Substitutions in a nanobody against a Lactobacillus ferredoxin-type protein

The target was a 4Fe-4S ferredoxin-type domain-containing protein from an unclassified Lactobacillus, possibly just one domain of it.

Target sequence: MKLLLDSKRCIACGLCLREHPELFDLDDRGIAHFKKNLTSDSSVEIDSKKAKDLRSTITNCPGKAFRIDR

Starting nanobody, numbered sequentially along the chain: EVQLVESGGGLVQAGGSLRLSCAASGFTHPPLAETWYRQAPGKEREWVAAIKLDGTIYYADSVKGRFTISRDNSKNTVYLQMNSLKPEDTAVYYCNVLVKPSKGIFEFYWGQGTQVTVSS

A model of the two together, with the target as the first chain:
């Protein structure tokens, strides 16, 4: 399954980086993106265990910037 | 030394209003974002409102139309105006600030929280 991040919805709170530094980085404006060594676009492949670990981060995103696709 | 201090909480009857403040001091850089969260007893912490450096504002659906976030850059203070308060708004309210003090470095700061109690 894929985790998608819509950076246009990001409010620069930084909590996703704080909770999951293995997946996320911030640009100079604080806008979240996936670490470049994981993907070159706005999606990353995740398994069901990782999706469970991310549930709180996705649910609590103030911009609702995350989506899970199959 | 960097500090965030929330204030303005208290006891208020349903339908009343309160104005919360989050005063920032000791910051050498403007915050990239300022966010209000709240946590009620026995519930998960939830976000309430956010304001970005560019002035864009977001609200949680449960408070939209009742709460207003604003920022006074001259006082380094973010406000949360809470109107038409309901007992369900009872919680400890926290502000959170994201800053970038240097290239590649991000820091998060939380205040101590301020209690808001809405009686029926």
């Amino acid at each position: 399954m894929k985790l998608l991040l819509d950076s246009k919805r990001c409010i620069a709170c930084g909590l996703c980086l704080r909770e999951h530094p293995e997946l996320f980085d911030l640009d100079d404006r604080g806008i979240a993106h996936f670490k470049k060594n994981l993907t070159s676009d706005s999606s990353v492949e995740i398994d069901s265990k990782k999706a469970k670990d991310l549930r709180s981060t996705i649910t609590n995103c103030p911009g609702k910037a995350f989506r899970i696709d199959r | 030394e960097v500090q965030l201090v929330e204030s303005g909480g208290g006891l208020v009857q349903a339908g009343g209003s309160l104005r919360l403040s989050c005063a920032a001091s000791g910051f050498t850089h403007p915050p990239l974002a300022e966010t209000w969260y709240r946590q009620a007893p026995g519930k998960e912490r939830e976000w309430v409102a956010a304001i970005k450096l560019d002035g864009t504002i977001y609200y949680a659906d449960s408070v939209k139309g009742r709460f207003t976030i604003s920022r006074d850059n001259s006082k380094n203070t973010v406000y949360l105006q809470m109107n038409s308060l309901k007992p369900e708004d009872t919680a400890v309210y926290y502000c959170n600030v994201l800053v970038k003090p240097s290239k590649g470095i991000f820091e998060f700061y939380w205040g101590q929280g301020t209690q808001v109690t809405v009686s029926s």

All structures and effects on binding were computed, not measured, with each outcome reflecting how a model judged the predicted interface.

When proline in place of Leu32 and serine in place of Ala33 were introduced into the binder's CDR1, the predicted result was tighter binding. Leu32 had rested against target Arg29, whereas Pro32 took over from Ala33 against target Ala12. Ser33 packed against target Ile11 and hydrogen-bonded to the backbone of that residue and Ala12, a plausible advantage of a small polar side chain beside a loop. In CDR3, Phe106 gained contact with target Asp28 and Arg29, while Lys100 lost its salt bridge to that aspartate. The pair became the incumbent, the best design so far.

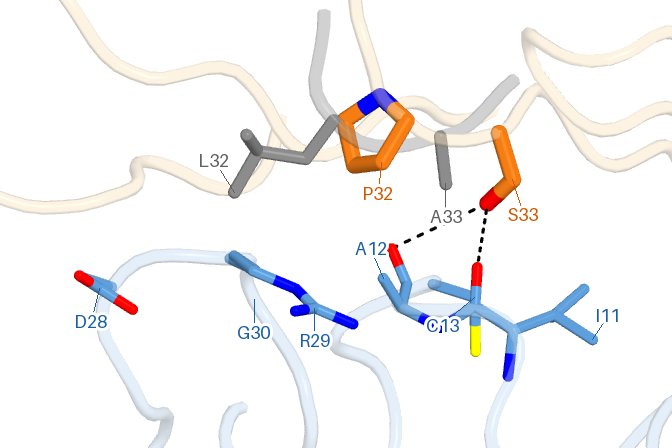
Pro32 and Ser33 near target Ile11, Ala12 and Arg29, with old side chains gray, new ones orange and target residues blue. Only one of the repeated predictions is pictured each time, with dashes for its possible hydrogen bonds; the discussion ignores those that don't recur across predictions.

Tyrosine in place of Lys52 was tried with glutamine in place of Leu98; binding to the target dropped sharply, per the model. Lys52 in CDR2 had lain against target Ile11, and Leu98 in CDR3 against target Cys13, Gly14 and Leu26. The variant could not be placed reliably, leaving it unclear whether the bulky ring or the long polar amide was responsible.

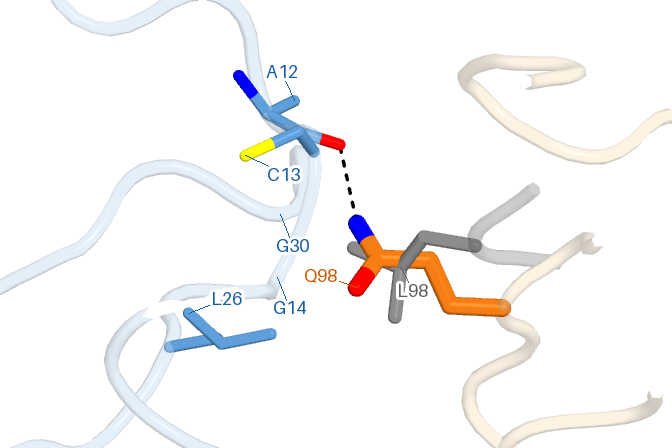
Glutamine in place of Leu98, with target Cys13, Gly14 and Leu26.

With proline in place of Ser33, leucine in place of Phe106 and proline in place of Phe108, predicted affinity fell far below the incumbent's. No dependable pose emerged. Proline lacks the hydroxyl available to Ser33 for bonding to the target backbone. The variant also gave up the ring of Phe106, which had covered target Leu26 and Asp28 through Gly30, and that of Phe108, which had covered target Gly14, Leu15 and Arg18.

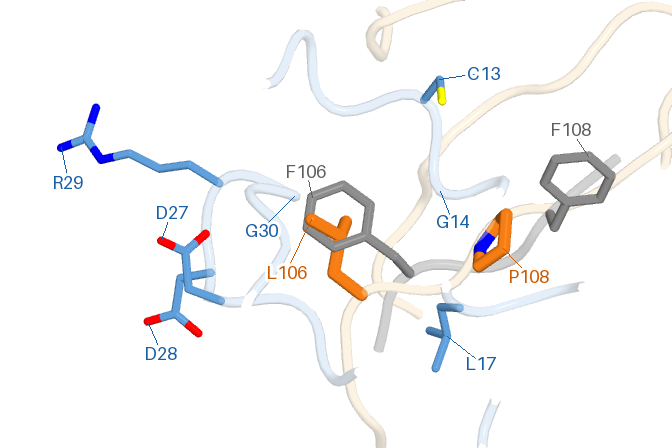
Leu106 and Pro108, with target Gly14, Leu17 and Asp27 through Gly30.

The modelled grip of a variant with methionine in place of Pro32, phenylalanine in place of Leu98 and methionine in place of Phe106 loosened greatly. Its position on the target was uncertain. Flexible chains had replaced rings against target Ala12 and the Leu26 to Gly30 stretch, and more bulk had been added beside target Cys13. Keeping all three positions hydrophobic was evidently not enough.

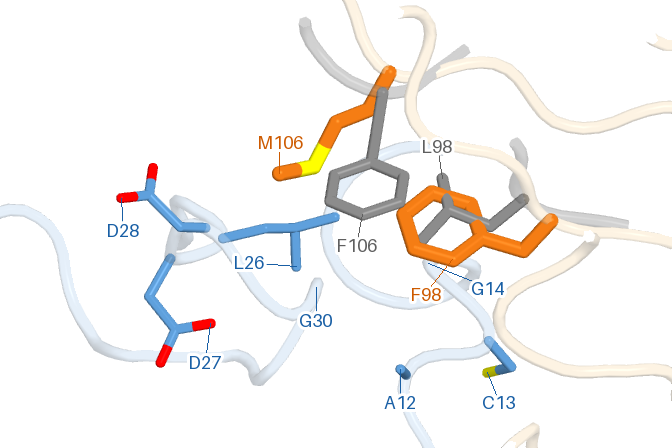
Phe98 and Met106, with target Cys13, Gly14, Leu26 and Asp28.

Introducing leucine in place of both Pro32 and Phe106 gave looser predicted binding, with no convincing pose. Leu32 undid part of the first variant, removing the proline beside target Ala12. Leu106 offered less flat surface than phenylalanine to the target's Leu26 to Gly30 stretch. Either could have mattered.

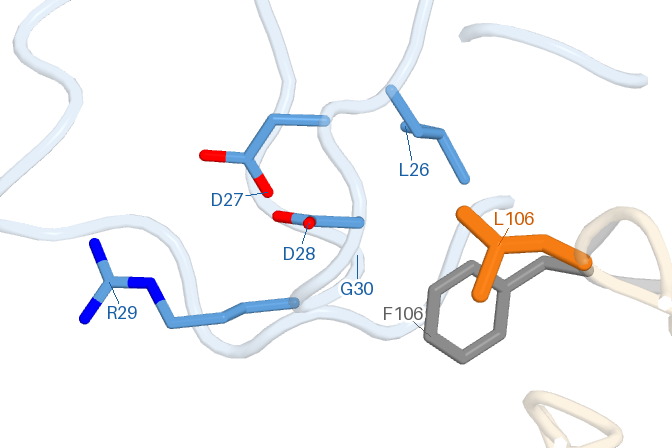
Leucine in place of Phe106, with target Leu26 through Gly30.

Tryptophan in place of Pro32, leucine in place of Ser33 and valine in place of Ala50 were tried together; binding dropped, per the model. Ala50 in CDR2 had only grazed target Ile11. All three substitutions enlarged residues facing the target's Ile11 and Ala12 loop, and Leu33 had no hydroxyl. Crowding was a reasonable guess, though the model settled on no arrangement that could confirm it.

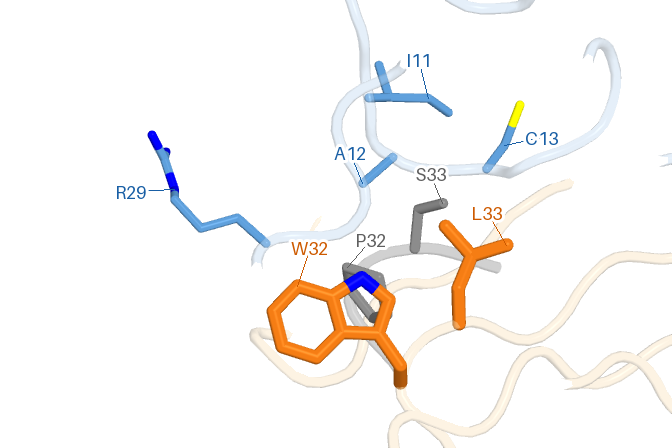
Trp32 and Leu33, with target Ile11, Ala12, Cys13 and Arg29.

Following asparagine in place of Leu98, tryptophan in place of Phe106 and aspartate in place of Phe108, predicted affinity increased relative to the incumbent. Trp106 kept aromatic cover over target Leu26, Arg29 and Gly30 and added a hydrogen bond to the target's Asp27 backbone. Asp108 traded broader packing for a salt bridge with target Arg18, and Asn98 kept only the contact with target Cys13. Lys100 recovered its salt bridge to target Asp28.

Elsewhere, Ser33 lost its bond to target Ala12, Tyr37 its packing on target Leu15, and Arg45 its salt bridge to target Glu19. The well-matched polar contacts apparently outweighed these losses, and all three substitutions were carried forward.

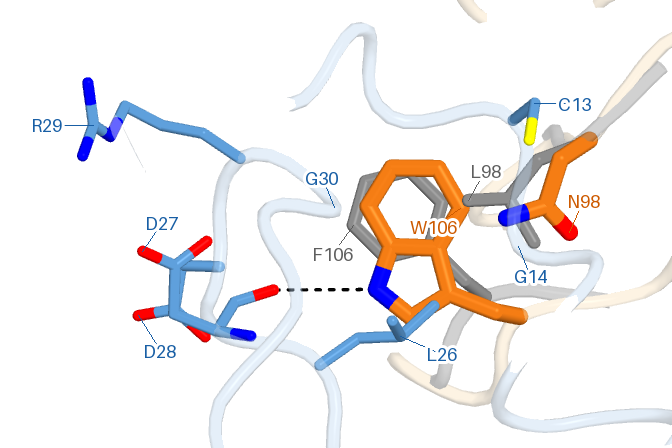
Trp106 and Asn98, with target Cys13, Gly14 and Leu26 through Gly30.

With phenylalanine in place of Trp106, the predicted grip on the target loosened greatly. No reliable pose remained. This lone reversion removed part of the ring surface and the indole NH, the likely donor to the target's Asp27 backbone. Phenylalanine had served earlier alongside Leu98 and Phe108, so the need for tryptophan seemed to depend on its neighbors.

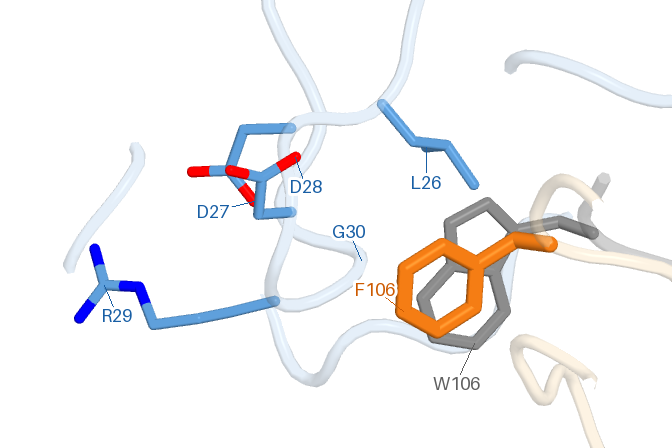
Phenylalanine in place of Trp106, with target Leu26 through Gly30.

When glycine in place of Ser33 and serine in place of Asp108 were introduced, the model gave much looser binding and could not position the binder with confidence. The hydroxyl beside the target's Ile11 backbone and the negative charge paired with target Arg18 were removed together, so their separate costs were unknown.

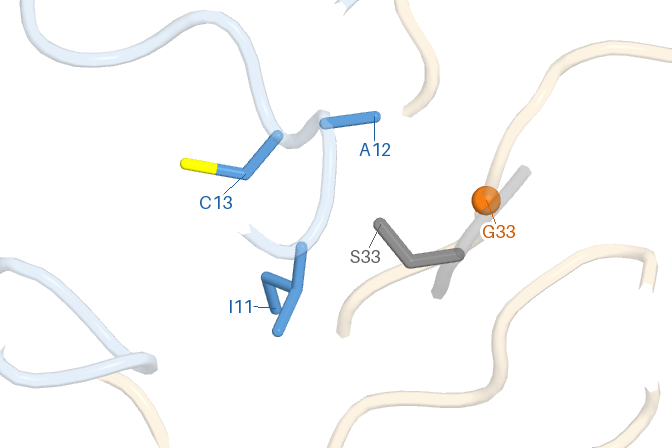
Glycine in place of Ser33, with target Ile11, Ala12 and Cys13.

Glutamine in place of Glu34 in CDR1 was tried with proline in place of Ile57 in CDR2; binding rose, per the model. Neither position touched the target consistently, before or after. Ala50 gained packing on target Pro62, and Asn98 on target Gly14. Removing a charge or stiffening the backbone may have acted indirectly, but the contacts did not establish a cause. This variant became the incumbent.

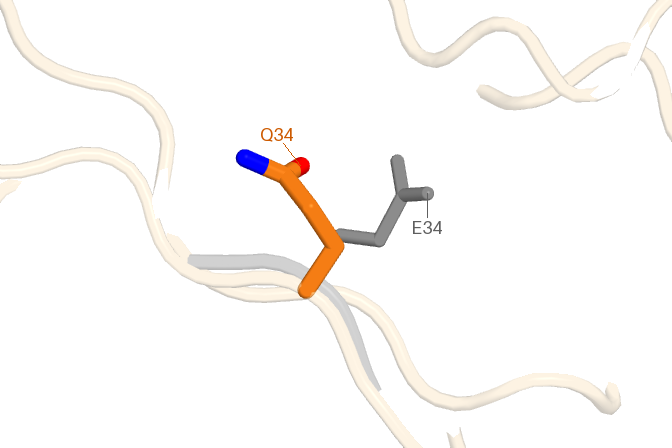
Glutamine in place of Glu34, with no target residue near enough to draw.

Predicted affinity decreased against the incumbent after threonine in place of Asn98 and alanine in place of Trp106. Thr98 formed hydrogen bonds to the target's Cys13 backbone and Arg18, but Ala106 merely brushed target Leu17 and Leu26, giving up the indole's packing and hydrogen bond. Tyr37 and Trp110 picked up target Arg18, and Lys100 reached target Leu26. Meanwhile Trp47, Ala50 and Asp61 lost contacts with target Asn60, Pro62 and Lys64, respectively. The new contacts apparently did not make up for those surrendered.

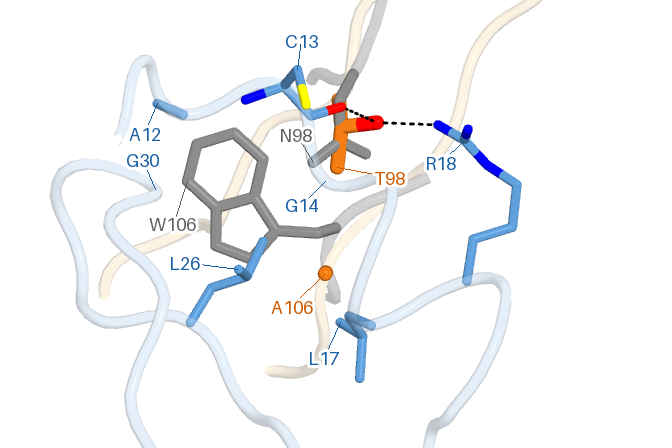
Thr98 and Ala106, with target Cys13, Gly14, Leu17, Arg18 and Leu26.

A variant with glycine in place of Ser33 and glutamate in place of Lys52 had a far looser computed grip. Both original residues had packed against target Ile11, with Ser33 also bonding to its backbone. Glycine removed one side chain, while glutamate shortened the other and reversed its charge. Support for that isoleucine may have suffered, although the pose was too uncertain to tell.

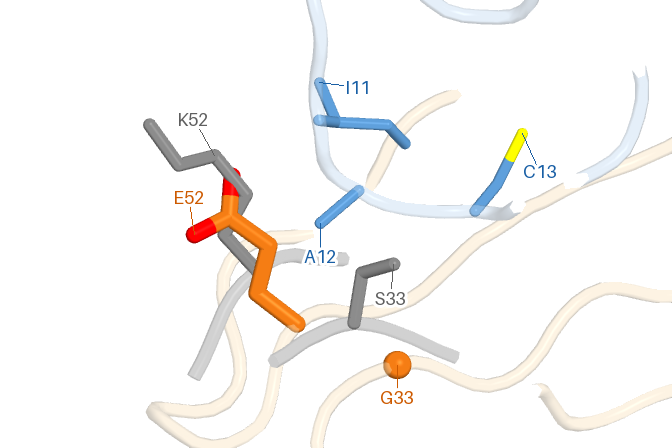
Gly33 and Glu52, with target Ile11, Ala12 and Cys13.

Introducing arginine in place of Ser33 and threonine in place of Asn96 led to much looser predicted binding, without a trustworthy pose. Asn96 in CDR3 had made only slight contact with target Cys13 and Arg18. Arginine put a long, charged chain where a small hydroxyl had suited target Ile11. Every replacement of Ser33 had fared poorly, but always in company with other substitutions.

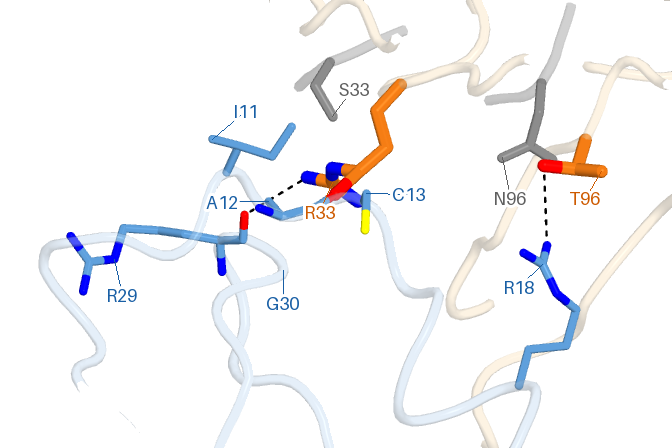
Arg33 and Thr96, with target Ile11, Cys13, Arg18 and Arg29.

Phenylalanine in place of Tyr58 and serine in place of Trp106 were tried; binding dropped steeply, per the model, and no clear pose was found. Tyr58 in CDR2 had packed on target Ile11 and Pro62, and phenylalanine preserved its ring. Serine could hardly cover target Leu26, Arg29 and Gly30, making it the likelier cause given the earlier results at 106.

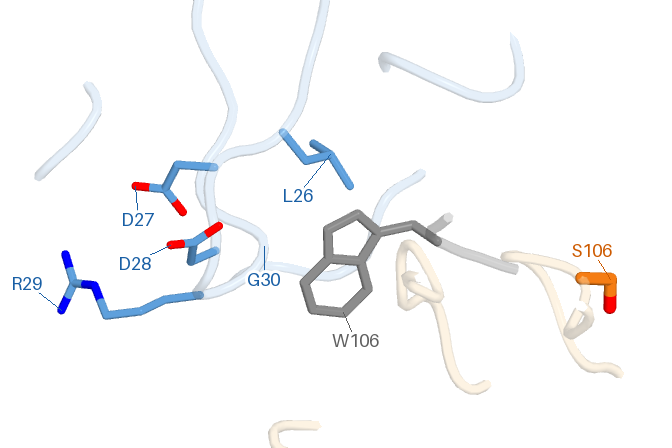
Serine in place of Trp106, with target Leu26 through Gly30, the variant laid onto the earlier design's pose.

With tyrosine in place of Pro32 and isoleucine in place of Trp106, computed affinity decreased greatly from the incumbent's. The binder had no well-defined placement. Tyrosine brought a large ring to the spot beside target Ala12, and isoleucine, though hydrophobic, had neither a flat face nor a side-chain donor for the target's Asp27 backbone.

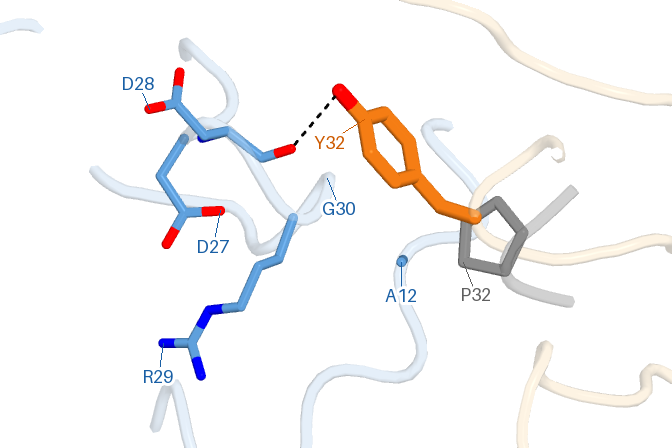
Tyrosine in place of Pro32, with target Ala12 and Asp27 through Gly30.

The predicted grip of the variant with arginine in place of Asn98 loosened greatly. Arg98 kept the contacts with target Cys13 and Gly14 and reached target Leu26, but it brought a positive charge close to target Arg18. Trp110 gained packing on that arginine, while Trp47 lost its backbone hydrogen bond to target Asn60 and Ala50 left target Pro62. Repulsion between like charges probably outweighed the extra packing.

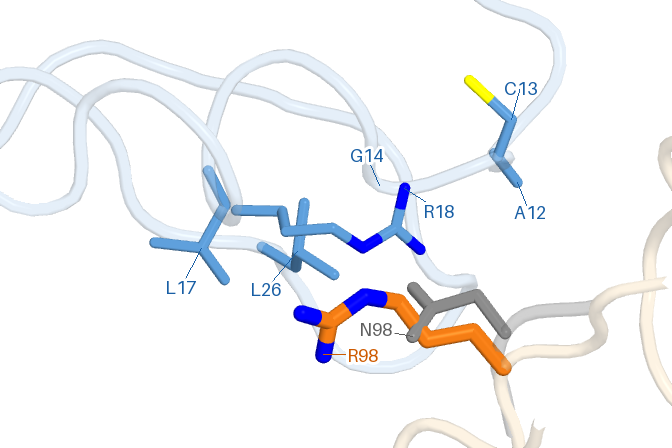
Arginine in place of Asn98, with target Cys13, Gly14, Arg18 and Leu26.

When valine in place of Thr35 was introduced in CDR1, the predicted result was tighter binding. Threonine had lightly touched target Ile11 and Cys13; valine did the same and also grazed target Pro62, while Asn98 lost contact with target Gly14. Exchanging a hydroxyl for a methyl at nearly constant size may have suited these nonpolar neighbors, though such faint contacts explained little. Val35 joined the incumbent.

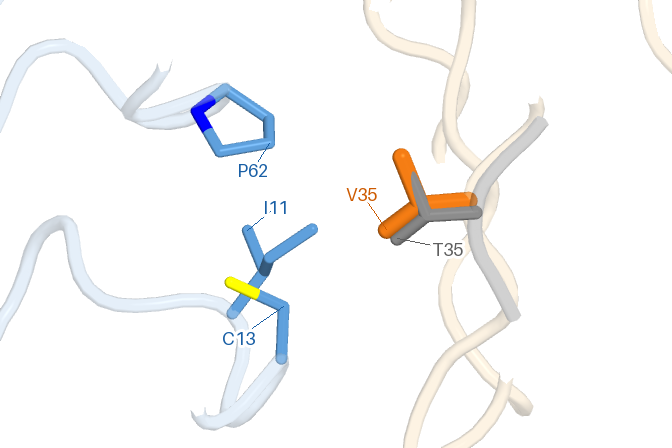
Valine in place of Thr35, with target Ile11, Cys13 and Pro62.

Leucine was tried in place of both Pro32 and Asn98; binding fell sharply, per the model. These were the starting residues. Leu32 still met target Ala12, and Leu98 added target Gly14 to its contact with Cys13. However, the hydrogen bonds from Trp106 to target Asp27 and from Asn96 to target Arg18 disappeared, as did the packing of Tyr58 on target Pro62. Leucines tolerated at the start seemed to disturb the remodelled interface.

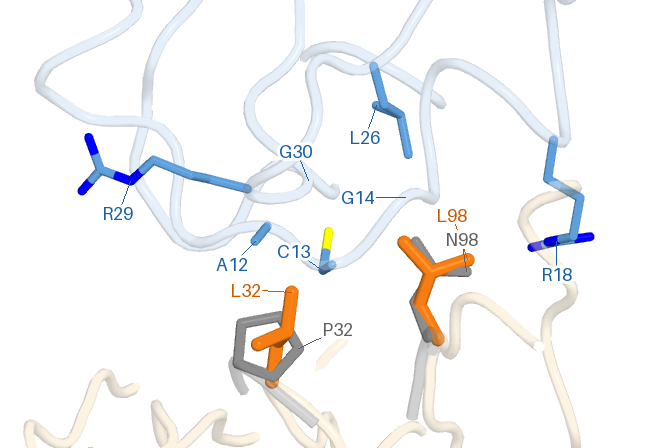
Leu32 and Leu98, with target Ala12, Cys13, Gly14 and Arg18.

With glycine in place of Ser102, predicted affinity stayed about level with the incumbent's. This CDR3 position made no lasting contact with the target as either residue, consistent with the lack of effect. Serine was retained.

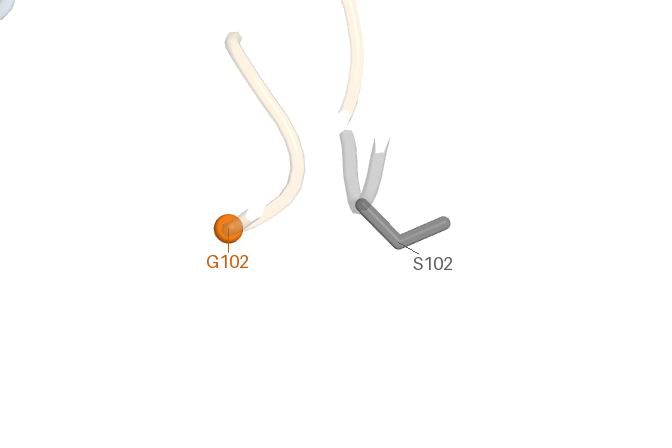
Glycine in place of Ser102, the old binder laid onto the new pose, with no target residue near enough to draw.

The best design overall was the Val35 variant, which also carried Pro32, Ser33, Gln34, Pro57, Asn98, Trp106 and Asp108. Its interface was modelled with confidence, and its predicted binding was far better than the starting nanobody's.

Final sequence: EVQLVESGGGLVQAGGSLRLSCAASGFTHPPPSQVWYRQAPGKEREWVAAIKLDGTPYYADSVKGRFTISRDNSKNTVYLQMNSLKPEDTAVYYCNVNVKPSKGIWEDYWGQGTQVTVSS

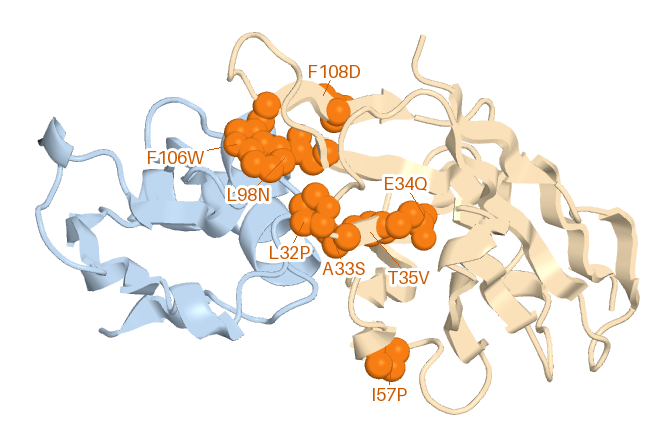
The final complex, with the target pale blue, the binder pale orange and side chains that differ from the start as orange spheres.

For this target, the predictions favored tryptophan at binder position 106, covering target Leu26, Arg29 and Gly30 and hydrogen-bonding to the Asp27 backbone. Along the target's Ile11 to Cys13 loop, they favored compact residues: proline at 32, serine at 33 for its backbone hydrogen bond, valine at 35 and neutral asparagine at 98. Of these preferences, only those at 35, 98 and 106 were tested by single substitutions. Gln34 and Pro57 helped as a pair, for no evident reason.

Opposite charges completed the favored arrangement, with Asp108 facing target Arg18, Lys100 facing target Asp28 and framework Asp61 facing target Lys64, although the binder's own Lys64 remained close to that lysine. Asn96 also hydrogen-bonded to target Arg18. Lys52 and Tyr58 packed on target Ile11, while Trp47, Ala50 and Tyr58 gathered around target Pro62, and Trp47 added hydrogen bonds to target Thr59 and Asn60.

The predictions weighed against shrinking Trp106, placing a positive charge at 98 near target Arg18 and, less conclusively, enlarging 32 or 33 or removing the hydroxyl of Ser33. They gave no support to adding hydrophobic packing at the expense of these hydrogen bonds and salt bridges.